Substitutions in an antibody Fv modeled against a LysR family protein

The target was a regulatory helix-turn-helix LysR family protein from Stella.

Target sequence (residues cited without a prefix): MPSDEDAIRQQLRQRNLEAFRIVCETGSVTRAAERLKLSQPAVSQLIARIERSFGLRLFDRGLGRRLEATPAARALYLDVCRTLDAMARLEAAAVSLAKTRPAVKAGYGSDLSFYGD

Starting Fv (heavy chain H: and light chain L:, each numbered sequentially): VH: EVQLQESGPSLVKPSQTLSLTCSVTGDSITSGLWSWIRKFPGNKLEYMGYILSMGWTFYHPSLKSRISITRDTSKNQYYLQLNSVTTEDTATYYCARGLLEYWGQGTSVTVSS VL: DIVLTQSPATLSVTPGDSVSLSCRASQSVSNILHWYQQKSHESPRLLIKYASLSMSGIPSRFSGSGSGTDFTLSINSVETEDFGMYFCQQSLNDAFTFGGGTKLEIK

A model of the two together, with the target as the first chain:
């Protein structure tokens, strides 16, 4: 089995971080499942895996089926938001570059310059 | 596109409670982080606190439990209550979403006898 | 609280000048420092996040730099629509704080 650091690293995927963020914000596996286009059992297993891999209790069961974020989850919440923001920036940059990529076989002096849109 | 709009009284008497509403359109407050900020005369900005849609709150320590932030997800609104106001609470109040990417227009509140 | 100190308090310039605005934090905030512009009768507008990352639609004459405790917002060739207040803000923890602002005004 991978080491504890390897297990944590495997949970630092965009989908996992998005599920964590949405559950922190809503207390709802159902809402996270809806937004991620996943089943509720898939989101529940994902959260349980994150907790086990991090070695942290991140959510407690609140009233009804609501989850409440623990102090550990709140401490990670801003870091997760910033990480997802960075991933979104990378995606936007890649899309922009692909959009401005000159045709290499166009017959004009190809220019790989990026104009920033 | 998210839009936020503050509403509430423009004049409040000292010792009363200031109550403001932030109405959100273009996104649902059933997720996300929802903030209140104020700007004093003299252009000083103060972060007041936030609510997550599940009801978890953070309040800036300087507001010493005078502050309450609540929400009503069915109305897509969240609220500020600031108790026991004084003239030092005169400010423009803003609601904002996320890590302060989207701001409302602001509403001017004067605390005066 | 993490105190953000902005200098100068007022910066008087002629359109076309290039300027730098300073923000110093009382403790390291890594790169988690953001810049806002606020013109008269408007809401603050986020210009730069994470010290150096320009928001979409912000003119290229605005740029940010720095990390840790010392940060700079640079404006190359100031235009008349740039006059107003500029604030730095940190979000390292829940207790977000703003700097006192720099007023950029016409000389």
């Amino acid at each position: 089995m991978p080491s504890d650091e390897d297990a944590i690293r495997q949970q630092l995927r965009q989908r996992n971080l998005e599920a964590f963020r949405i559950v922190c914000e809503t207390g709802s596996v159902t809402r996270a499942a809806e937004r991620l286009k996943l089943s509720q059992p898939a989101v529940s297993q994902l959260i349980a895996r994150i907790e086990r891999s991090f070695g942290l209790r991140l959510f407690d069961r609140g009233l009804g089926r609501r989850l409440e974020a623990t102090p550990a989850a709140r401490a990670l919440y801003l870091d997760v938001c910033r990480t997802l923001d960075a991933m979104a920036r990378l995606e936007a940059a890649a899309v922009s570059l692909a959009k401005t990529r000159p045709a290499v076989k166009a017959g004009y002096g190809s220019d790989l310059s990026f104009y920033g849109d | 596109e998210v839009q936020l709009q503050e509403s509430g009284p423009s004049l409040v008497k000292p010792s009363q409670t200031l109550s403001l509403t932030c109405s959100v359109t273009g996104d649902s407050i059933t997720s996300g982080l929802w903030s209140w900020i104020r700007k004093f005369p003299g252009n000083k900005l103060e972060y007041m606190g936030y609510i997550l849609s599940m009801g978890w709150t953070f309040y800036h320590p300087s507001l010493k439990s005078r502050i309450s932030i609540t929400r009503d997800t069915s109305k897509n609104q969240y609220y500020l209550q600031l108790n026991s106001v004084t003239t030092e609470d005169t400010a423009t109040y803003y609601c904002a979403r996320g890590l302060l990417e989207y701001w409302g227009q602001g509403t001017s509140v004067t605390v005066s006898s | 609280d993490i105190v953000l100190t902005q200098s100068p308090a007022t910066l008087s310039v002629t359109p076309g000048d290039s300027v730098s605005l300073s923000c110093r934090a009382s403790q390291s905030v890594s790169n988690i420092l953001h810049w806002y512009q606020q013109k008269s009768h408007e809401s603050p507008r986020l210009l730069i996040k994470y010290a150096s990352l320009s928001m979409s639609g912000i003119p290229s004459r605005f740029s940010g730099s720095g990390s840790g405790t010392d940060f700079t917002l640079s404006i190359n060739s100031v235009e008349t629509e740039d006059f107003g207040m500029y604030f730095c803000q940190q979000s390292l923890n829940d207790a977000f704080t703003f700097g006192g602002g720099t007023k950029l005004e016409i000389k």

All structures and effects on binding were computed, and none has been tested by experiment.

1. The first round introduced H:S31A in CDR-H1, where the serine hydrogen-bonded to Arg35. The substitution was predicted to leave an equally good binder, and the starting design remained the running best. The alanine only grazed Glu25, Thr26 and Arg35, suggesting that the lost hydrogen bond had contributed little.

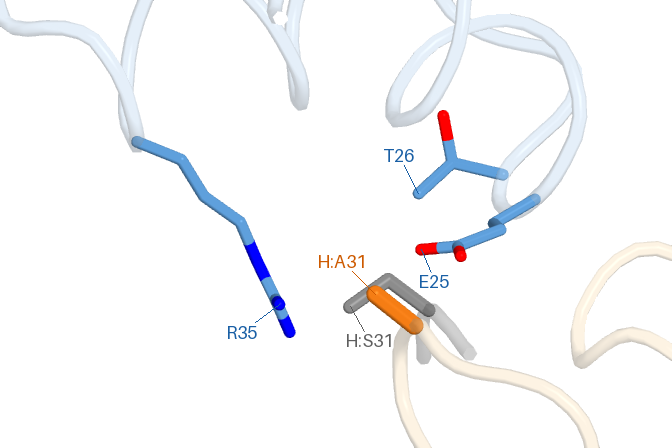
H:S31A with target Glu25, Thr26 and Arg35; close-ups show old side chains in gray, new ones in orange and target residues in blue. Here and below, any dashes link polar atoms that lie close in one sampled model; only those that persist from model to model count as bonds in the text.

2. H:G32N+H:L33W replaced a glycine whose backbone hydrogen-bonded to Glu25 and a leucine that lay against Tyr77. Its predicted effect, relative to the running best, was to reduce binding, and it was dropped. The variant could not be placed reliably on the target. Either larger side chain may have crowded CDR-H1.

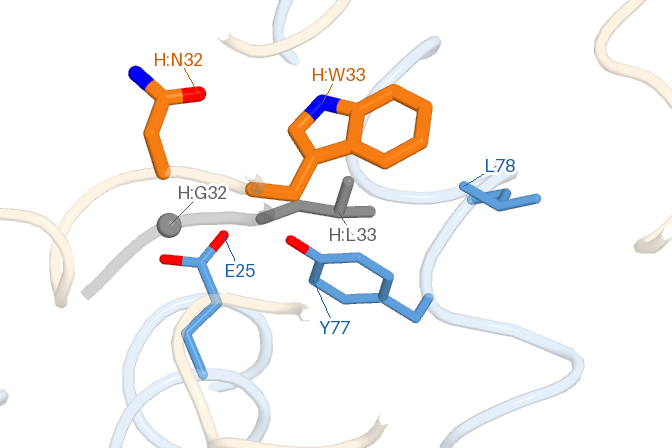
H:G32N+H:L33W, laid onto the earlier pose, with target Glu25, Tyr77 and Leu78.

3. H:L33F+H:S53A altered the same leucine and a CDR-H2 serine that bonded to the Glu25 backbone through both main chain and hydroxyl. In the modeled complex this was an affinity-enhancing change, and it became the running best. H:Phe33 reached Cys81 as well as Tyr77, and H:Ala53 kept the main-chain bond. Elsewhere, L:Phe96 met Leu78 and H:Ser31 lost its bond to Arg35. Fuller nonpolar packing on the target helix plausibly outweighed the lost polar contacts.

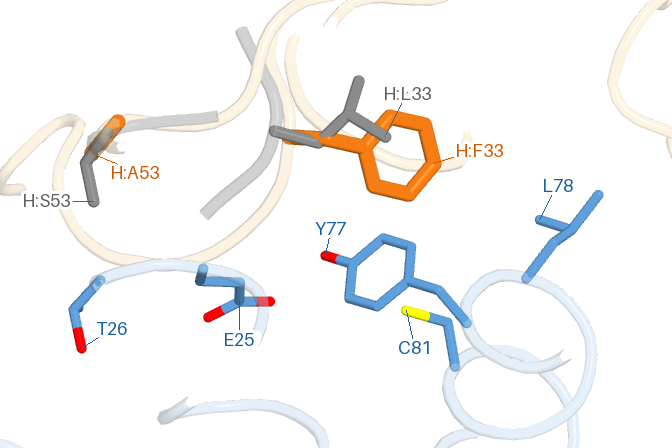
H:L33F+H:S53A with target Glu25, Thr26, Tyr77, Leu78 and Cys81.

4. H:W56D removed a CDR-H2 indole that rested on Arg74 and Tyr77. Modeling suggested that the binder lost much of its affinity, and the tryptophan was kept. No dependable binding mode emerged. Aspartate could in principle pair with Arg74, but probably could not replace a broad ring surface.

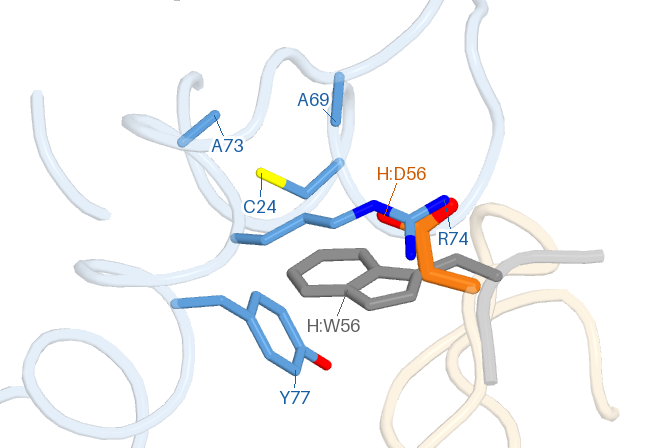
H:W56D, laid onto the earlier pose, with target Cys24, Arg74 and Tyr77.

5. L:N93I changed a CDR-L3 asparagine that only brushed Leu78. It left a far weaker binder by prediction and was discarded. The model settled on no clear complex, and so marginal an original contact did not explain the loss.

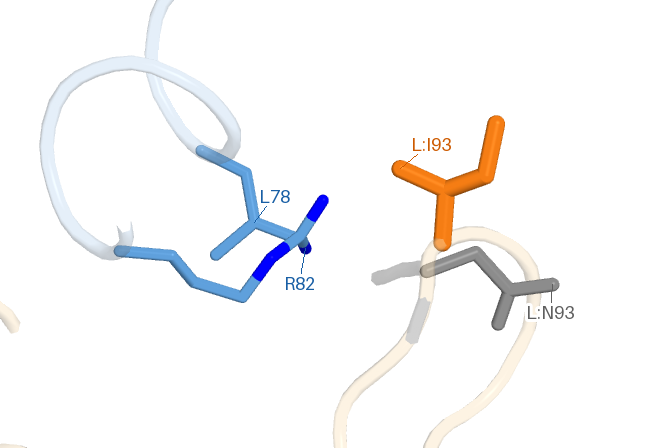
L:N93I, laid onto the earlier pose, with target Leu78 and Arg82.

6. H:F33L restored leucine in place of the ring contacting Tyr77 and Cys81, while retaining H:Ala53. The computed effect was to reduce binding, so phenylalanine stayed. Leucine made only glancing contact with Tyr77 and Leu78; H:Ser31 regained its bond to Arg35, and H:Glu101 came near the like-charged Asp85. This reversion isolated a benefit of H:Phe33, probably its better coverage of the helix.

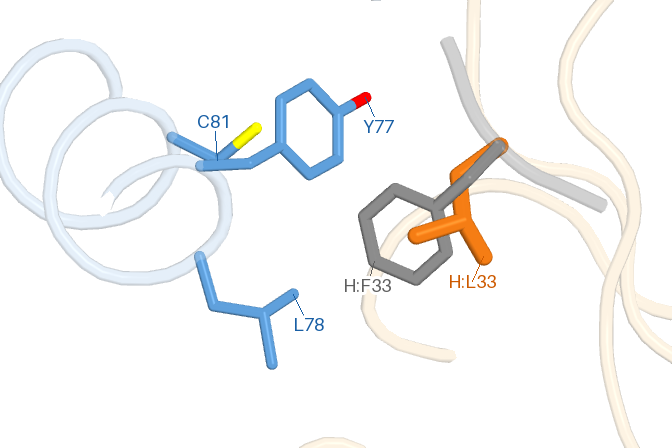
H:F33L with target Tyr77, Leu78 and Cys81.

7. H:G32L+H:L52Y replaced the glycine bonded to Glu25 and a CDR-H2 leucine lying against Glu25 and Tyr77. The pair was modeled as a strongly affinity-reducing change and was set aside. The variant's placement was uncertain. Added bulk near Glu25 was a possible cause, although neither substitution was examined alone.

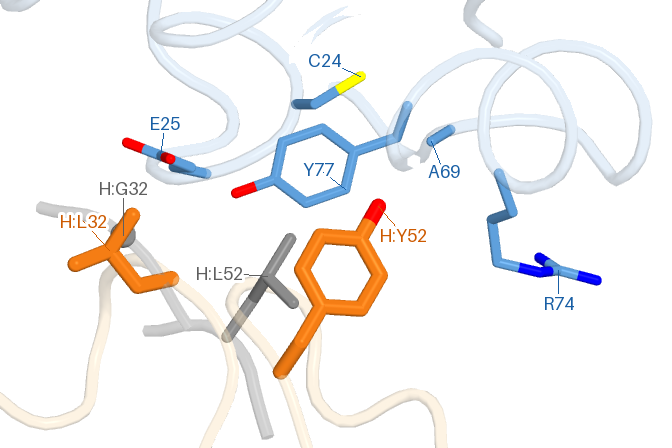
H:G32L+H:L52Y with target Cys24, Glu25, Arg74 and Tyr77.

8. H:S31Q+L:N31Q+L:F96I altered a serine loosely touching Glu25 and Arg35, a CDR-L1 asparagine without consistent target contact, and the CDR-L3 ring on Leu78. Modeling suggested a large loss of affinity, and none was retained. No reliable complex was obtained. Losing the ring on Leu78 may have mattered, but the three effects could not be separated.

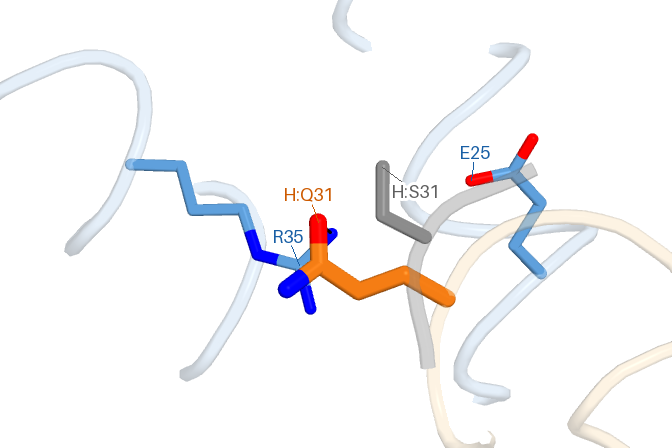
H:S31Q with target Glu25 and Arg35.

9. H:W56Y exchanged the indole on Arg74 and Tyr77 for a phenol. This was predicted to leave a much weaker binder, and the running best was unchanged. The variant again lacked a well-defined position. Together with round 4, this suggested that the site needed the size and shape of tryptophan, and that aromaticity alone was insufficient.

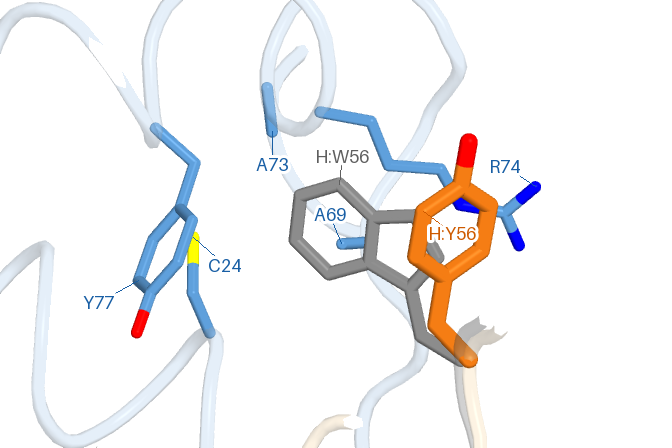
H:W56Y, laid onto the earlier pose, with target Cys24, Arg74 and Tyr77.

10. H:M54S+L:I32Y replaced a CDR-H2 methionine and a CDR-L1 isoleucine. The methionine shared a backbone bond with Glu25 and lay across Glu25, Thr26, Gly27 and Glu68, while the isoleucine touched Arg82. The predicted effect was to improve binding, and both were carried forward. H:Ser54 kept the Glu25 bond and Thr26 contact and added a hydrogen bond to the Cys24 backbone; L:Tyr32 lay against Arg82. A hydroxyl suits exposed backbone at a helix end, and a ring suits arginine's flat guanidinium, so either could have helped.

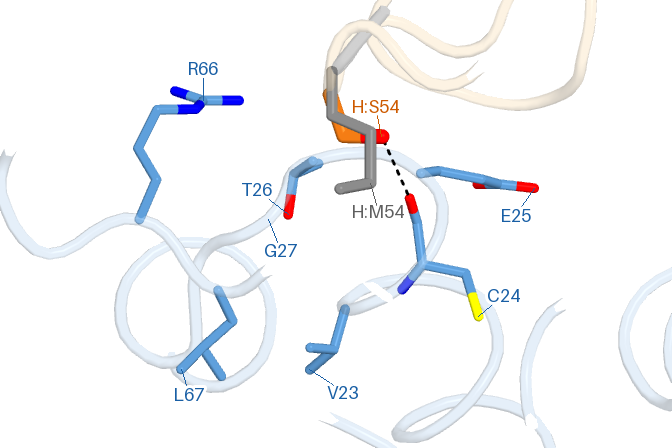
H:M54S with target Cys24, Glu25, Thr26 and Gly27.

11. H:T30S+H:S31F+L:S91F changed a threonine hydrogen-bonded to Arg35, the serine grazing Glu25 and Arg35, and a CDR-L3 serine whose backbone bonded to Arg82. The combination was computed to enhance affinity and became the running best. H:Ser30 bonded to Arg31, H:Phe31 covered Ile22, Thr26 and Arg35, and L:Phe91 added packing on Arg82 while keeping the backbone bond. The salt bridge from L:Lys49 to Asp85 disappeared. The new ring contacts may have compensated, though no single substitution could be credited.

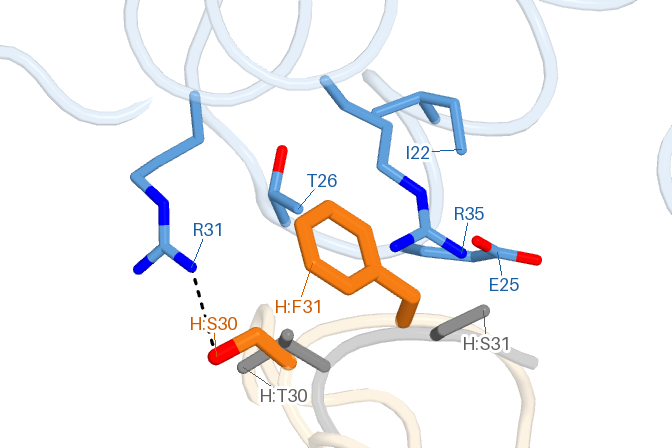
H:T30S+H:S31F with target Ile22, Thr26, Arg31 and Arg35.

12. H:F33G+L:F91P removed the ring on Tyr77 and the ring on Arg82, whose residue also bonded to that arginine through its backbone. Modeling suggested that the binder lost affinity sharply, and the pair was rejected. No trustworthy arrangement was found. Both substitutions removed packing surface, and either could also have altered its loop's conformation.

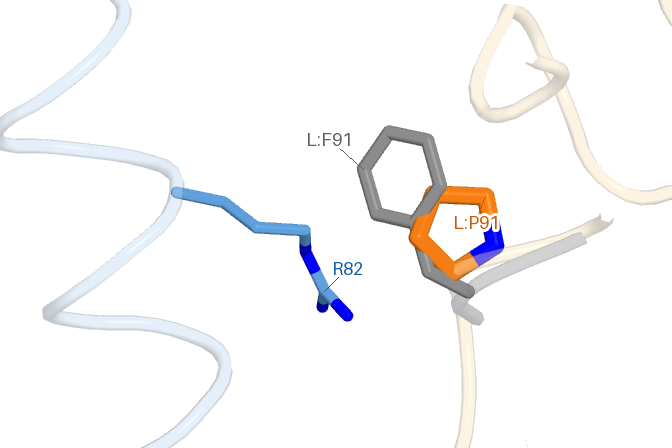
L:F91P, laid onto the earlier pose, with target Arg82.

13. H:F31S+H:F33L+L:L92K reverted the rings on Ile22, Thr26 and Arg35 and on Tyr77, and replaced a leucine whose backbone bonded to Arg82. The predicted result was a weaker binder, which was not kept. H:Ser31 bonded to Arg35, H:Leu33 merely skimmed Glu25 and Tyr77, and L:Lys92 preserved the backbone bond. The contacts of H:Ser30 with Arg31 and H:Leu52 with Cys24 were lost, and H:Glu101 approached Asp85. Reduced aromatic packing was a likely cause, consistent with round 6, although a lysine near Arg82 may also have been unfavorable.

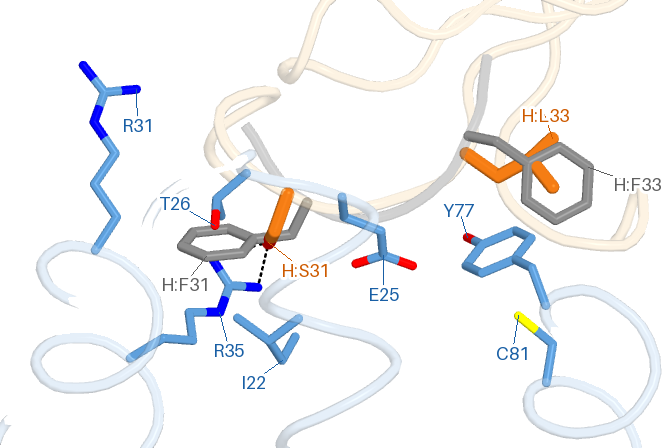
H:F31S+H:F33L with target Ile22, Thr26, Arg35 and Tyr77.

14. L:Y50L replaced a CDR-L2 tyrosine that hydrogen-bonded to Asp85 and lay against Asp85 and Arg89. Its modeled effect was to reduce binding greatly, so tyrosine was retained. Leucine made no lasting contact with the target, presumably because it lacked both the reach and the hydroxyl.

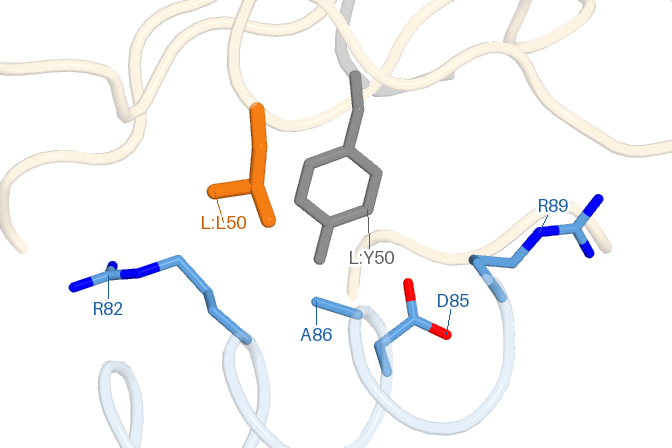
L:Y50L with target Arg82, Asp85 and Arg89.

15. H:L52G+L:Y50F altered the leucine contacting Cys24, Glu25 and Tyr77 and the tyrosine bonded to Asp85. This was predicted to be a strongly affinity-reducing change and was not adopted. The complex could not be modeled with confidence. Glycine may have left a cavity, and phenylalanine could not donate a hydrogen bond, but the pairing left the hydroxyl's own contribution unresolved.

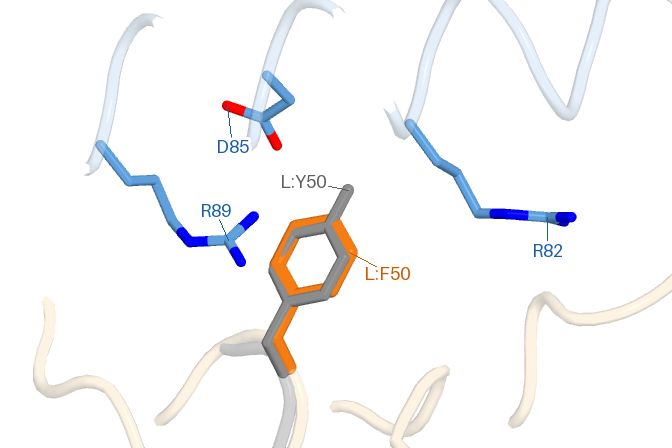
L:Y50F, laid onto the earlier pose, with target Arg82, Asp85 and Arg89.

16. H:L99F changed a CDR-H3 leucine that sat just within reach of Leu78, Arg82 and Asp85. Modeling suggested that the binder gained affinity, and the substitution was kept. H:Phe99 packed against Leu78, Cys81 and Arg82, and H:Phe33 gained contact with Leu78. The larger ring probably filled space that leucine had left against the helix.

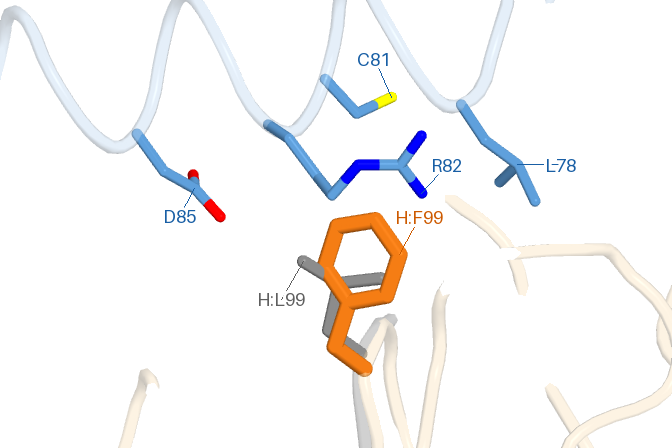
H:L99F with target Leu78, Cys81, Arg82 and Asp85.

The best design overall carried H:T30S+H:S31F+H:L33F+H:S53A+H:M54S+H:L99F+L:I32Y+L:S91F. It had a confidently modeled interface and was predicted to bind far better than the starting Fv.

Final sequence: VH: EVQLQESGPSLVKPSQTLSLTCSVTGDSISFGFWSWIRKFPGNKLEYMGYILASGWTFYHPSLKSRISITRDTSKNQYYLQLNSVTTEDTATYYCARGFLEYWGQGTSVTVSS VL: DIVLTQSPATLSVTPGDSVSLSCRASQSVSNYLHWYQQKSHESPRLLIKYASLSMSGIPSRFSGSGSGTDFTLSINSVETEDFGMYFCQQFLNDAFTFGGGTKLEIK

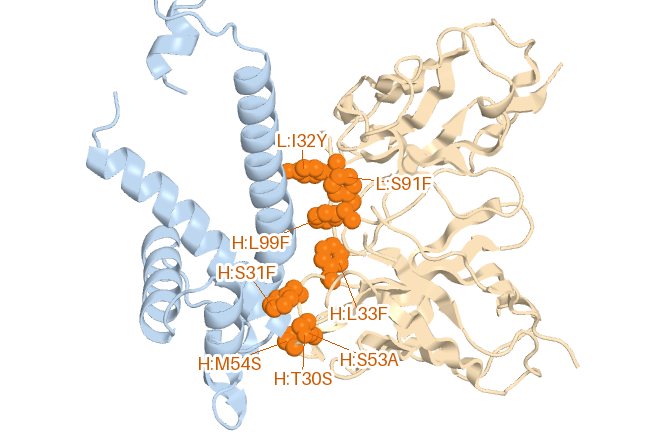
The final complex, with the target in pale blue, the binder in pale orange and side chains differing from the start as orange spheres.

The predictions favored aromatic coverage of the target helix running from Arg74 to Arg89. Single substitutions supported H:Trp56 on Arg74 and Tyr77, H:Phe33 and H:Phe99 over Tyr77, Leu78 and Cys81, and L:Tyr50 bonded to Asp85. Rings around Arg82 (L:Tyr32 and L:Phe91) and over Ile22, Thr26 and Arg35 (H:Phe31) were favored only in combinations. Around Cys24 and Glu25, the preferred design used small residues, H:Gly32, H:Ala53 and H:Ser54, to make backbone hydrogen bonds, with H:Leu52 packed alongside.

The models disfavored shrinking the rings at H:33, H:56 and L:50, and placing isoleucine at L:93. Variants that enlarged H:Gly32 or resized H:Leu52 also fared poorly, though always alongside another substitution. The H:Ser31 hydrogen bond and L:Lys49 salt bridge appeared expendable, whereas close nonpolar packing around retained backbone bonds was the recurring feature of designs predicted to bind better.